The surface this binder covers on phosphoglycolate phosphatase, an enzyme from Actinomycetes, takes in a helical stretch, the short loop that follows it and a tyrosine on a separate loop. It mixes hydrophobic side chains with polar and charged ones. The binder is a 113-residue nanobody (VHH), numbered sequentially along its chain rather than by an antibody convention. All structures and outcomes described here are computed, not measured.

Target sequence: MPLTVGFDLDLTLVDSADGIMVSMTEAFRQVGVTIEPEQLLPMIGLPLDVTIRTFVPEADVHEARRIYRDLYLTMGIPGTKPLPGAVEAIDAIHAHHGTVLVVSAKIESAVRAVLTHVGLPVDDVVGERYAETKGAALRERGADVYVGDHPGDMIGARSAGVYAIGVTTGTHDAVALREAGADAVFADLLDFPYWLDDFVGNPT

Starting nanobody: QVQLQESGGGLVQPGGSLRLSCAASGTVSFKYLTGWYRQAPGKERELVASITIVGLTYYAESVEGRFTISRDNVKNTLYLQMNSLKPEDTAMYYCRDEVYGSWGQGTQVTVSS

Predicted starting complex, target first:
């Protein structure tokens, strides 16, 4: 039986918060908007334009996006590291002859750049997806499981009928993730290989 | 589960007014970027108006000057005041909170003589 496990990228597989905050704060500053970088933390995982439009007037959104995407490659990516259990989770899936998929709100080119930088051997990538559009991507790829840190990840998995795993590695707690539809919630991905052995051994 | 309930739609003549409401329930409250979308028959959903936690608003060009978005954080309710309604405003209207990404059932607005 082919196994496909999907993951969100930011704050699920990688610790990318500081890089995103630095890059986006500078992009906003260049269009005349000053924020406290910590205001961005709970927004990591949302579509980029949702985050920009929260703080940036419509007339400046296009320019802020352009600047951010440019700065992210040089300011954001270099400090990004795998989160605990990310490598182990990927290795466990491959040990079961499974496919590792990333489905992210981030643009695909940036997803691939991050994965290359951190050295995570992901098999397939789908960018610019959120909530129900993550669900469409998961169905199209035949995902059995989706793992994420954001309520939108849980909504996406549920909309596709995919087993939803929440991780509290982002800024949303277990209650928020279960309210959004998580079937299971872990503190981090170190528990994932153990869970996967049981999941594969007791298929539903 | 995120639950959003839209209300206030109905049949109105051109030039009339309606006020839409959207209540969020459970542990979910409207946060960073919230708004109203609409979908006319055979068309894609489009963003009509939005409001952010810092009070920044956006309006689609087709409704600017006629529609006003607001929210009541105490009641956890989002509003859309629609004035000078036109037949082109006929659509199913939906509210959304971008953090949770859920859609409700919508409320029908029909502008017809």

At the outset, the binder's Tyr32 in CDR1 rests on the target's Pro42 and Met43. From CDR2, Thr52 hydrogen-bonds to the backbone of target Thr54, Leu56 lies against target Val56 and Pro57, and Tyr58 meets target Glu58. In CDR3, the backbone of Val99 hydrogen-bonds to target Tyr130. Each candidate makes its changes to the nanobody's running best, initially this design.

Relative to the running best, Val54→His with Ser102→Ile greatly weakens the predicted association with the target. Val54 in CDR2 only grazes target Thr54, and Ser102 in CDR3 has no lasting contact. With both replaced, the model cannot place the binder reliably. A larger, polar histidine may fit poorly at the interface edge, but its effect cannot be separated from the isoleucine's.

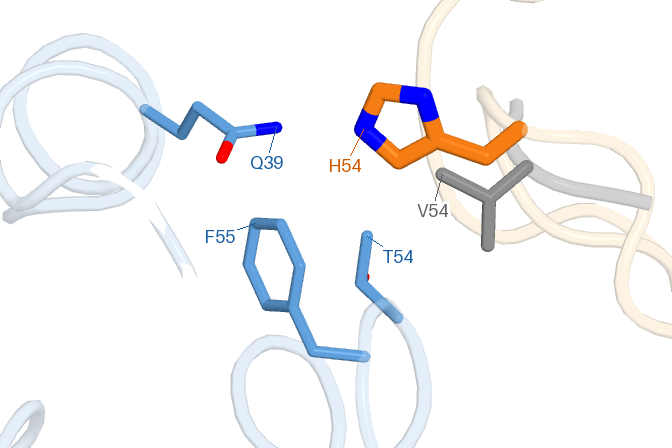
Val54→His near target Gln39, Thr54 and Phe55, with the old side chain gray, the new one orange and the target's residues blue. Here and below, any dashes link polar atoms that lie close in one sampled model; only those that persist from model to model count as bonds in the text.

Against the target, the Tyr32→Phe variant is predicted to perform far worse than the running best. Phenylalanine keeps the ring that lies on target Pro42 and Met43, yet the binding mode becomes uncertain. Only the hydroxyl is removed, so it appears to matter, although the packing contacts do not show why.

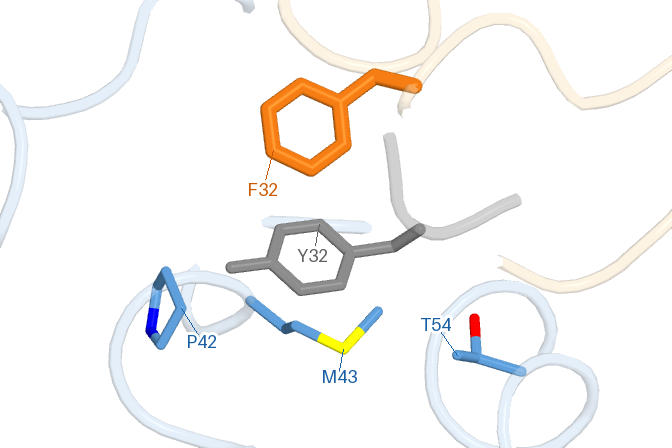
Tyr32→Phe, laid onto the earlier design's pose, with target Pro42, Met43 and Thr54.

Thr27→Leu with Leu33→Trp: a much worse binder, by prediction. Both positions are in CDR1, where Thr27 brushes target Glu179 and Leu33 lightly meets target Val50, Arg53 and Thr54. The variant has no dependable placement. Leucine offers a carboxylate no hydrogen bond, and tryptophan may be too bulky beside the helix, so either could be responsible.

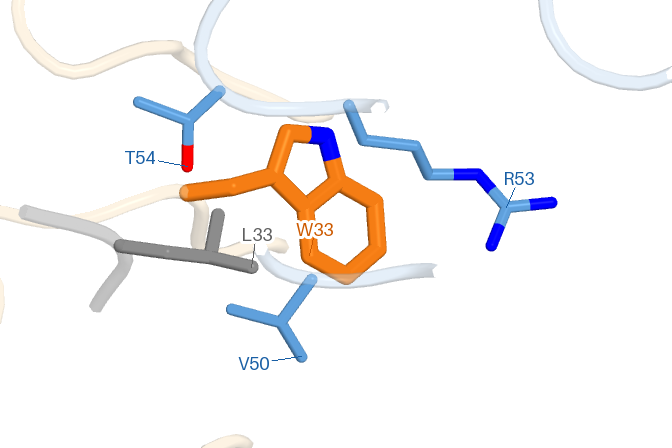
Leu33→Trp beside target Val50, Arg53 and Thr54.

Status of Thr27→Val with Leu56→Phe: predicted affinity sharply diminished versus the running best. Valine has threonine's shape but lacks the hydroxyl near target Glu179. Phenylalanine puts a rigid ring where leucine fits against target Val56 and Pro57. Either could account for the model's failure to settle on a complex.

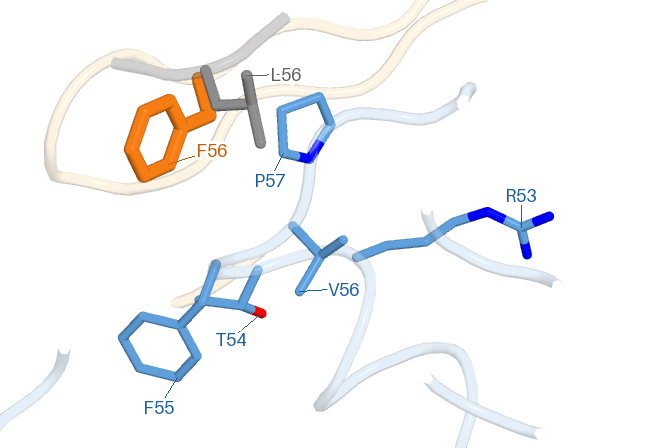
Leu56→Phe, laid onto the earlier design's pose, with target Arg53, Thr54, Phe55, Val56 and Pro57.

Ile53→Lys appears, in the model, highly detrimental to binding. This CDR2 isoleucine makes only glancing contact with target Thr54, yet lysine alone leaves the binder's position unresolved. So slight a contact hardly explains the loss. The branched hydrophobic side chain may instead support the loop's shape.

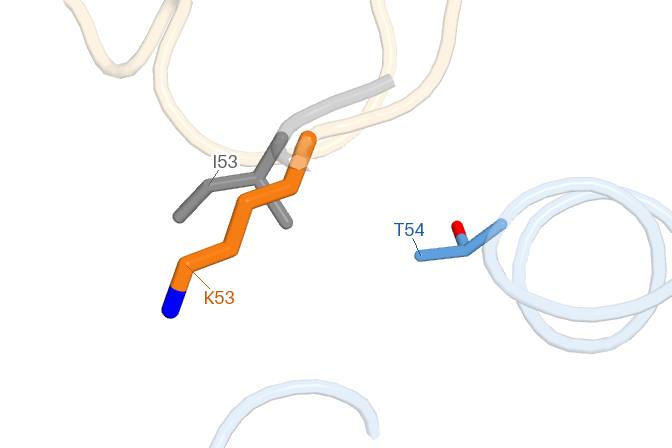
Ile53→Lys beside target Thr54.

Relative to the running best, Leu56→Phe with Tyr100→Phe severely weakens the computed association. Tyr100 in CDR3 skims target Tyr130, Pro151 and Ile155, and here it loses its hydroxyl. No trustworthy arrangement emerges. Both candidates with Phe56 fare badly, which casts suspicion on a ring against target Val56 and Pro57, though neither tests it alone.

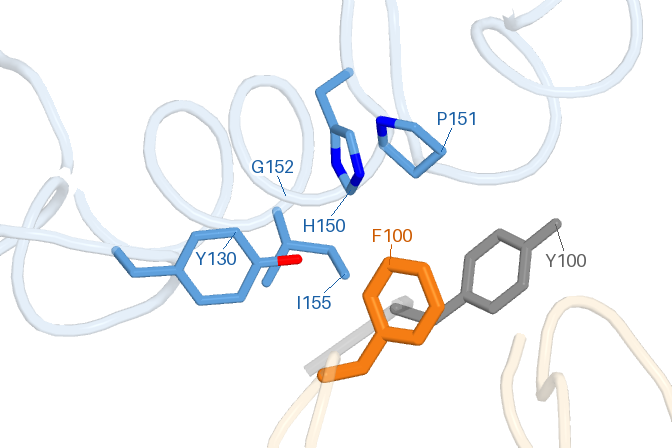
Tyr100→Phe with target Tyr130, His150, Pro151, Gly152 and Ile155.

Against the target, the variant with Leu33→Asp and Gly101→Trp performs far worse than the running best in the prediction, and its docking is uncertain. Aspartate might seem suited to target Arg53, but it also brings charge close to the nonpolar target Val50. Gly101 in CDR3 has no regular contact, and tryptophan there could crowd its neighbors or restrict a backbone that needs glycine's freedom.

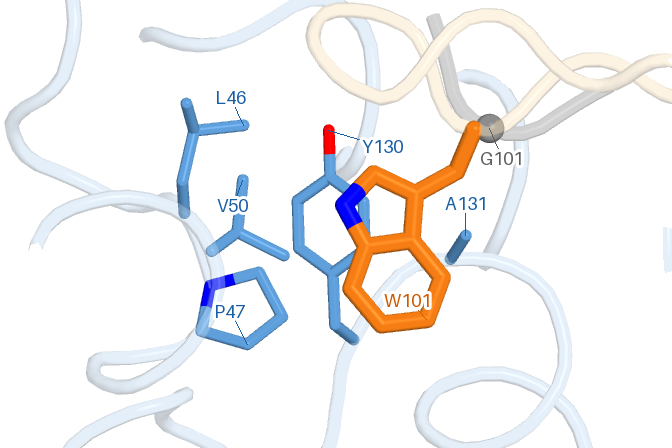
Gly101→Trp, laid onto the earlier design's pose, with target Leu46, Pro47, Val50, Tyr130 and Ala131.

Leu33→Ile with Val99→Lys: a far worse predicted binder. Isoleucine keeps the hydrophobic character near target Val50 but branches closer to the main chain. Val99 bonds to target Tyr130 through its backbone, which lysine could do in principle, yet the model finds no convincing fit. The long, charged side chain may lack room, though the isoleucine could also contribute.

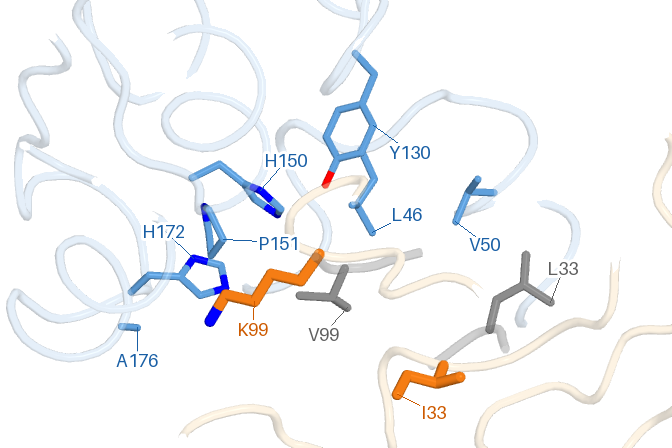
Val99→Lys and Leu33→Ile, laid onto the earlier design's pose, with target Leu46, Val50, Tyr130, His150, Pro151, His172 and Ala176.

Status of Val28→Phe with Val99→Ser: predicted affinity improved over the running best. Position 28 in CDR1 has no persistent target contact before or after. Ser99 keeps the backbone hydrogen bond to target Tyr130, and the binder's Tyr32 gains packing against target Thr54. A small polar residue at 99 may let the nanobody seat itself better, but the credit belongs to the pair. Both changes are carried forward.

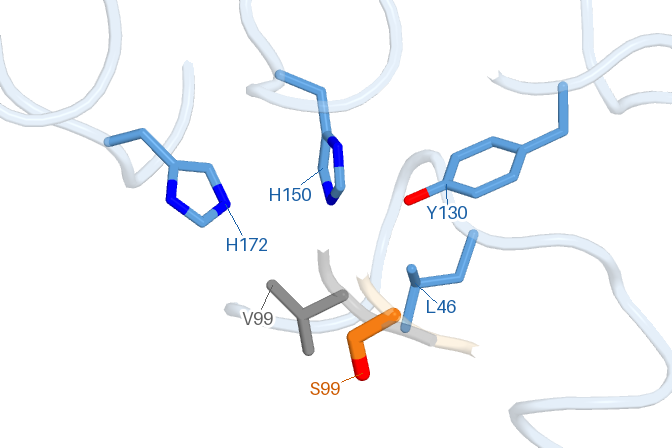
Val99→Ser with target Leu46, Tyr130, His150 and His172.

Tyr32→Ala with Val54→Asp appears strongly detrimental to predicted binding. In the running best, Tyr32 now lies across target Met43, Leu46 and Thr54, while Val54 leans on target Phe55. Alanine removes the aromatic ring, and aspartate sets a charge against a nonpolar face. Losing either piece of packing could explain why the complex is no longer well defined.

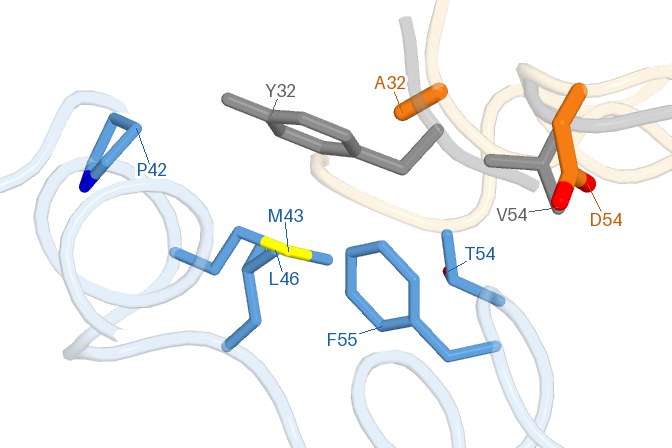
Tyr32→Ala and Val54→Asp, laid onto the earlier design's pose, with target Pro42, Met43, Leu46, Thr54 and Phe55.

Relative to the running best, Thr52→Ser strengthens the modelled association with the target. Serine preserves both the hydrogen bond to the backbone of target Thr54 and the packing against that residue. The unchanged contacts do not explain the gain, but shedding a methyl group may ease the fit while keeping the useful hydroxyl. Ser52 joins the running best.

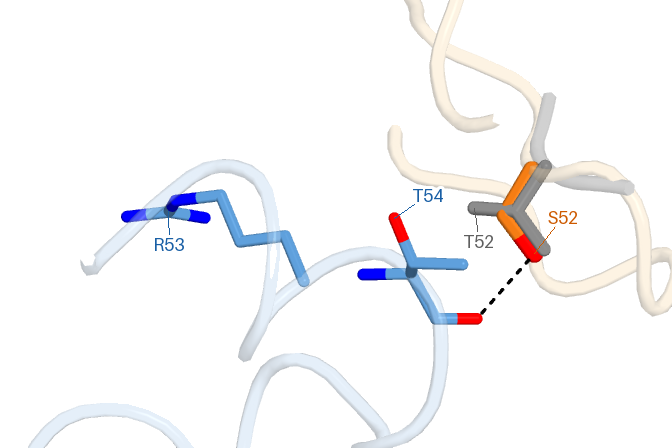
Thr52→Ser beside target Arg53 and Thr54.

Against the target, the variant with Tyr58→Leu and Ser99→Phe is expected to perform much worse than the running best. Leucine removes the ring that rests on target Glu58, and phenylalanine adds bulk where the binder's backbone bonds to target Tyr130. The resulting placement is unreliable. Together with the lysine result, this suggests limited room at 99, although both large residues come with a second change.

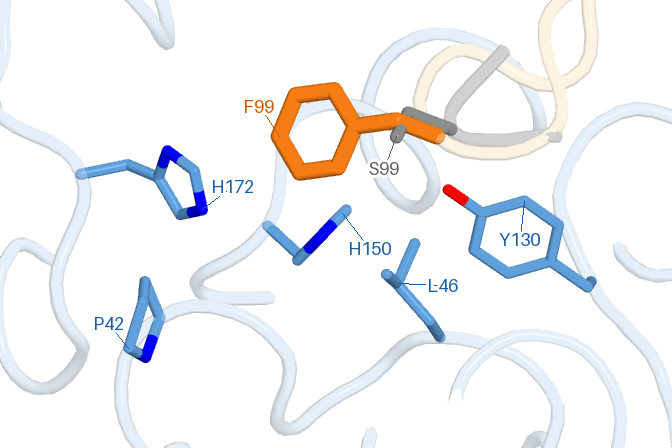
Ser99→Phe, laid onto the earlier design's pose, with target Pro42, Leu46, Tyr130, His150 and His172.

Leu33→Glu with Ile53→Leu: a much poorer binder in the model, with no clear binding mode. Leu33 by now sits against target Val50 and Arg53, and glutamate gives up hydrophobic surface there, whatever attraction the arginine offers. Ile53 still only brushes target Thr54, but leucine's different branching could disturb CDR2. The two effects cannot be told apart.

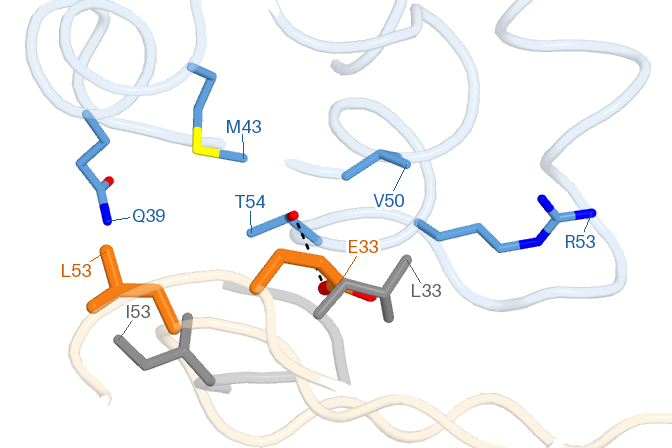
Leu33→Glu and Ile53→Leu with target Gln39, Met43, Val50, Arg53 and Thr54.

Status of Lys31→Glu with Gly55→Asp: computed affinity improved over the running best. Neither position, in CDR1 and CDR2 respectively, holds a stable target contact before or after. Elsewhere, the binder's Glu98 trades packing on target Val50 for a salt bridge with target Arg53, Phe28 gains contact with target Ala176, and Tyr100 meets target His150. The acidic residues presumably act indirectly, perhaps through loop shape or charge balance. Both are kept.

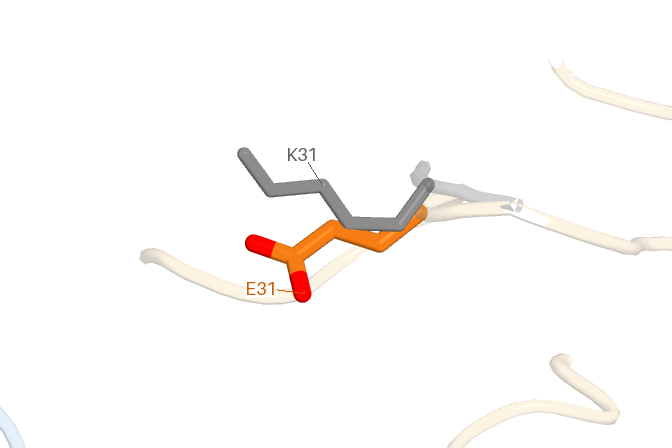
Lys31→Glu, with no target residue close enough to be drawn.

Phe28→Ile with Leu56→Gln appears very detrimental to binding in the prediction. Phe28 now covers target Pro151 and Ala176, and Leu56 spans target Phe55, Val56 and Pro57. Isoleucine has less reach than the ring, while glutamine brings a polar amide to a hydrophobic patch. Either mismatch could be why the model can no longer position the binder with confidence.

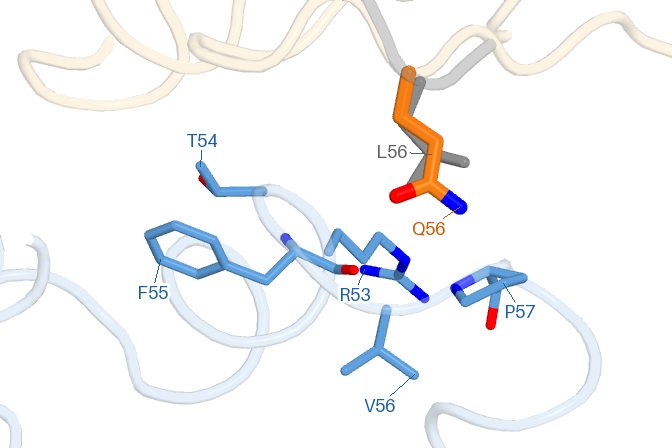
Leu56→Gln with target Arg53, Thr54, Phe55, Val56 and Pro57.

Relative to the running best, Leu56→Arg with Tyr58→Asn greatly weakens the predicted association. Arg56 still lies along target Phe55, Val56 and Pro57, and even adds a hydrogen bond to the backbone of that phenylalanine. The smaller Asn58, however, only grazes target Glu58. The binder also loses the hydrogen bond from Thr27 to target Glu179 and the salt bridge from Glu98 to target Arg53. A new local bond apparently cannot offset these wider losses.

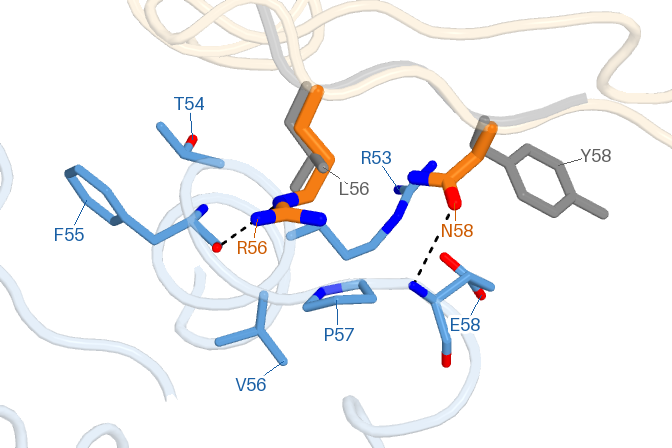
Leu56→Arg and Tyr58→Asn with target Arg53, Thr54, Phe55, Val56, Pro57 and Glu58.

The best design overall carries Val28→Phe, Lys31→Glu, Thr52→Ser, Gly55→Asp and Val99→Ser. It is predicted to bind far better than the starting nanobody, and its interface is modelled with confidence.

Final nanobody: QVQLQESGGGLVQPGGSLRLSCAASGTFSFEYLTGWYRQAPGKERELVASISIVDLTYYAESVEGRFTISRDNVKNTLYLQMNSLKPEDTAMYYCRDESYGSWGQGTQVTVSS

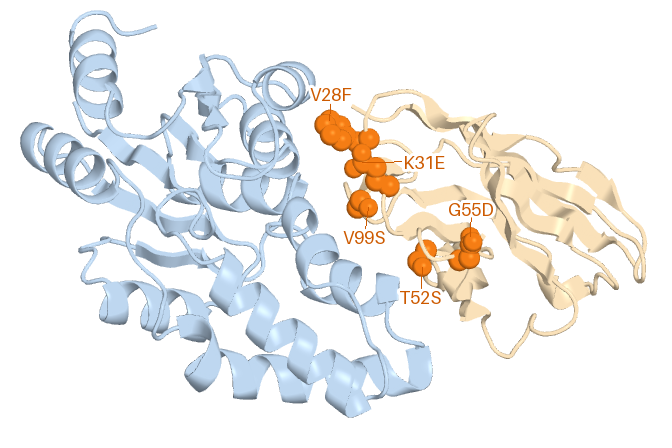
The whole final complex, with the target pale blue, the binder pale orange and the side chains that differ from the start as orange spheres.

For this target, the predictions favor hydrophobic packing supported by well-placed polar bonds. The binder's Tyr32, hydroxyl included, covers target Met43 and Leu46, while Leu33 meets target Val50 and Arg53. In CDR2, aliphatic Val54 rests on target Phe55, Leu56 spans target Phe55 to Pro57, and Tyr58 lies on target Glu58. The rings of Phe28 and Tyr100 both reach target Pro151, the first extending to target Ala176 and the second to target His150, Gly152 and Ile155.

The favored polar partners are a small hydroxyl residue, Ser52, for the backbone of target Thr54, Thr27 for target Glu179, and acidic Glu98 for target Arg53. Serine at 99 and acidic residues at 31 and 55 accompany predicted gains without being prominent contacts in the final complex.

The clearest changes to avoid, each tested alone, are removing the hydroxyl of Tyr32 and putting lysine in place of Ile53. Paired changes argue less directly against charge or extra bulk at 33, 54 and 99, aromatic or polar replacements for Leu56, and loss of the ring at 28 or 58.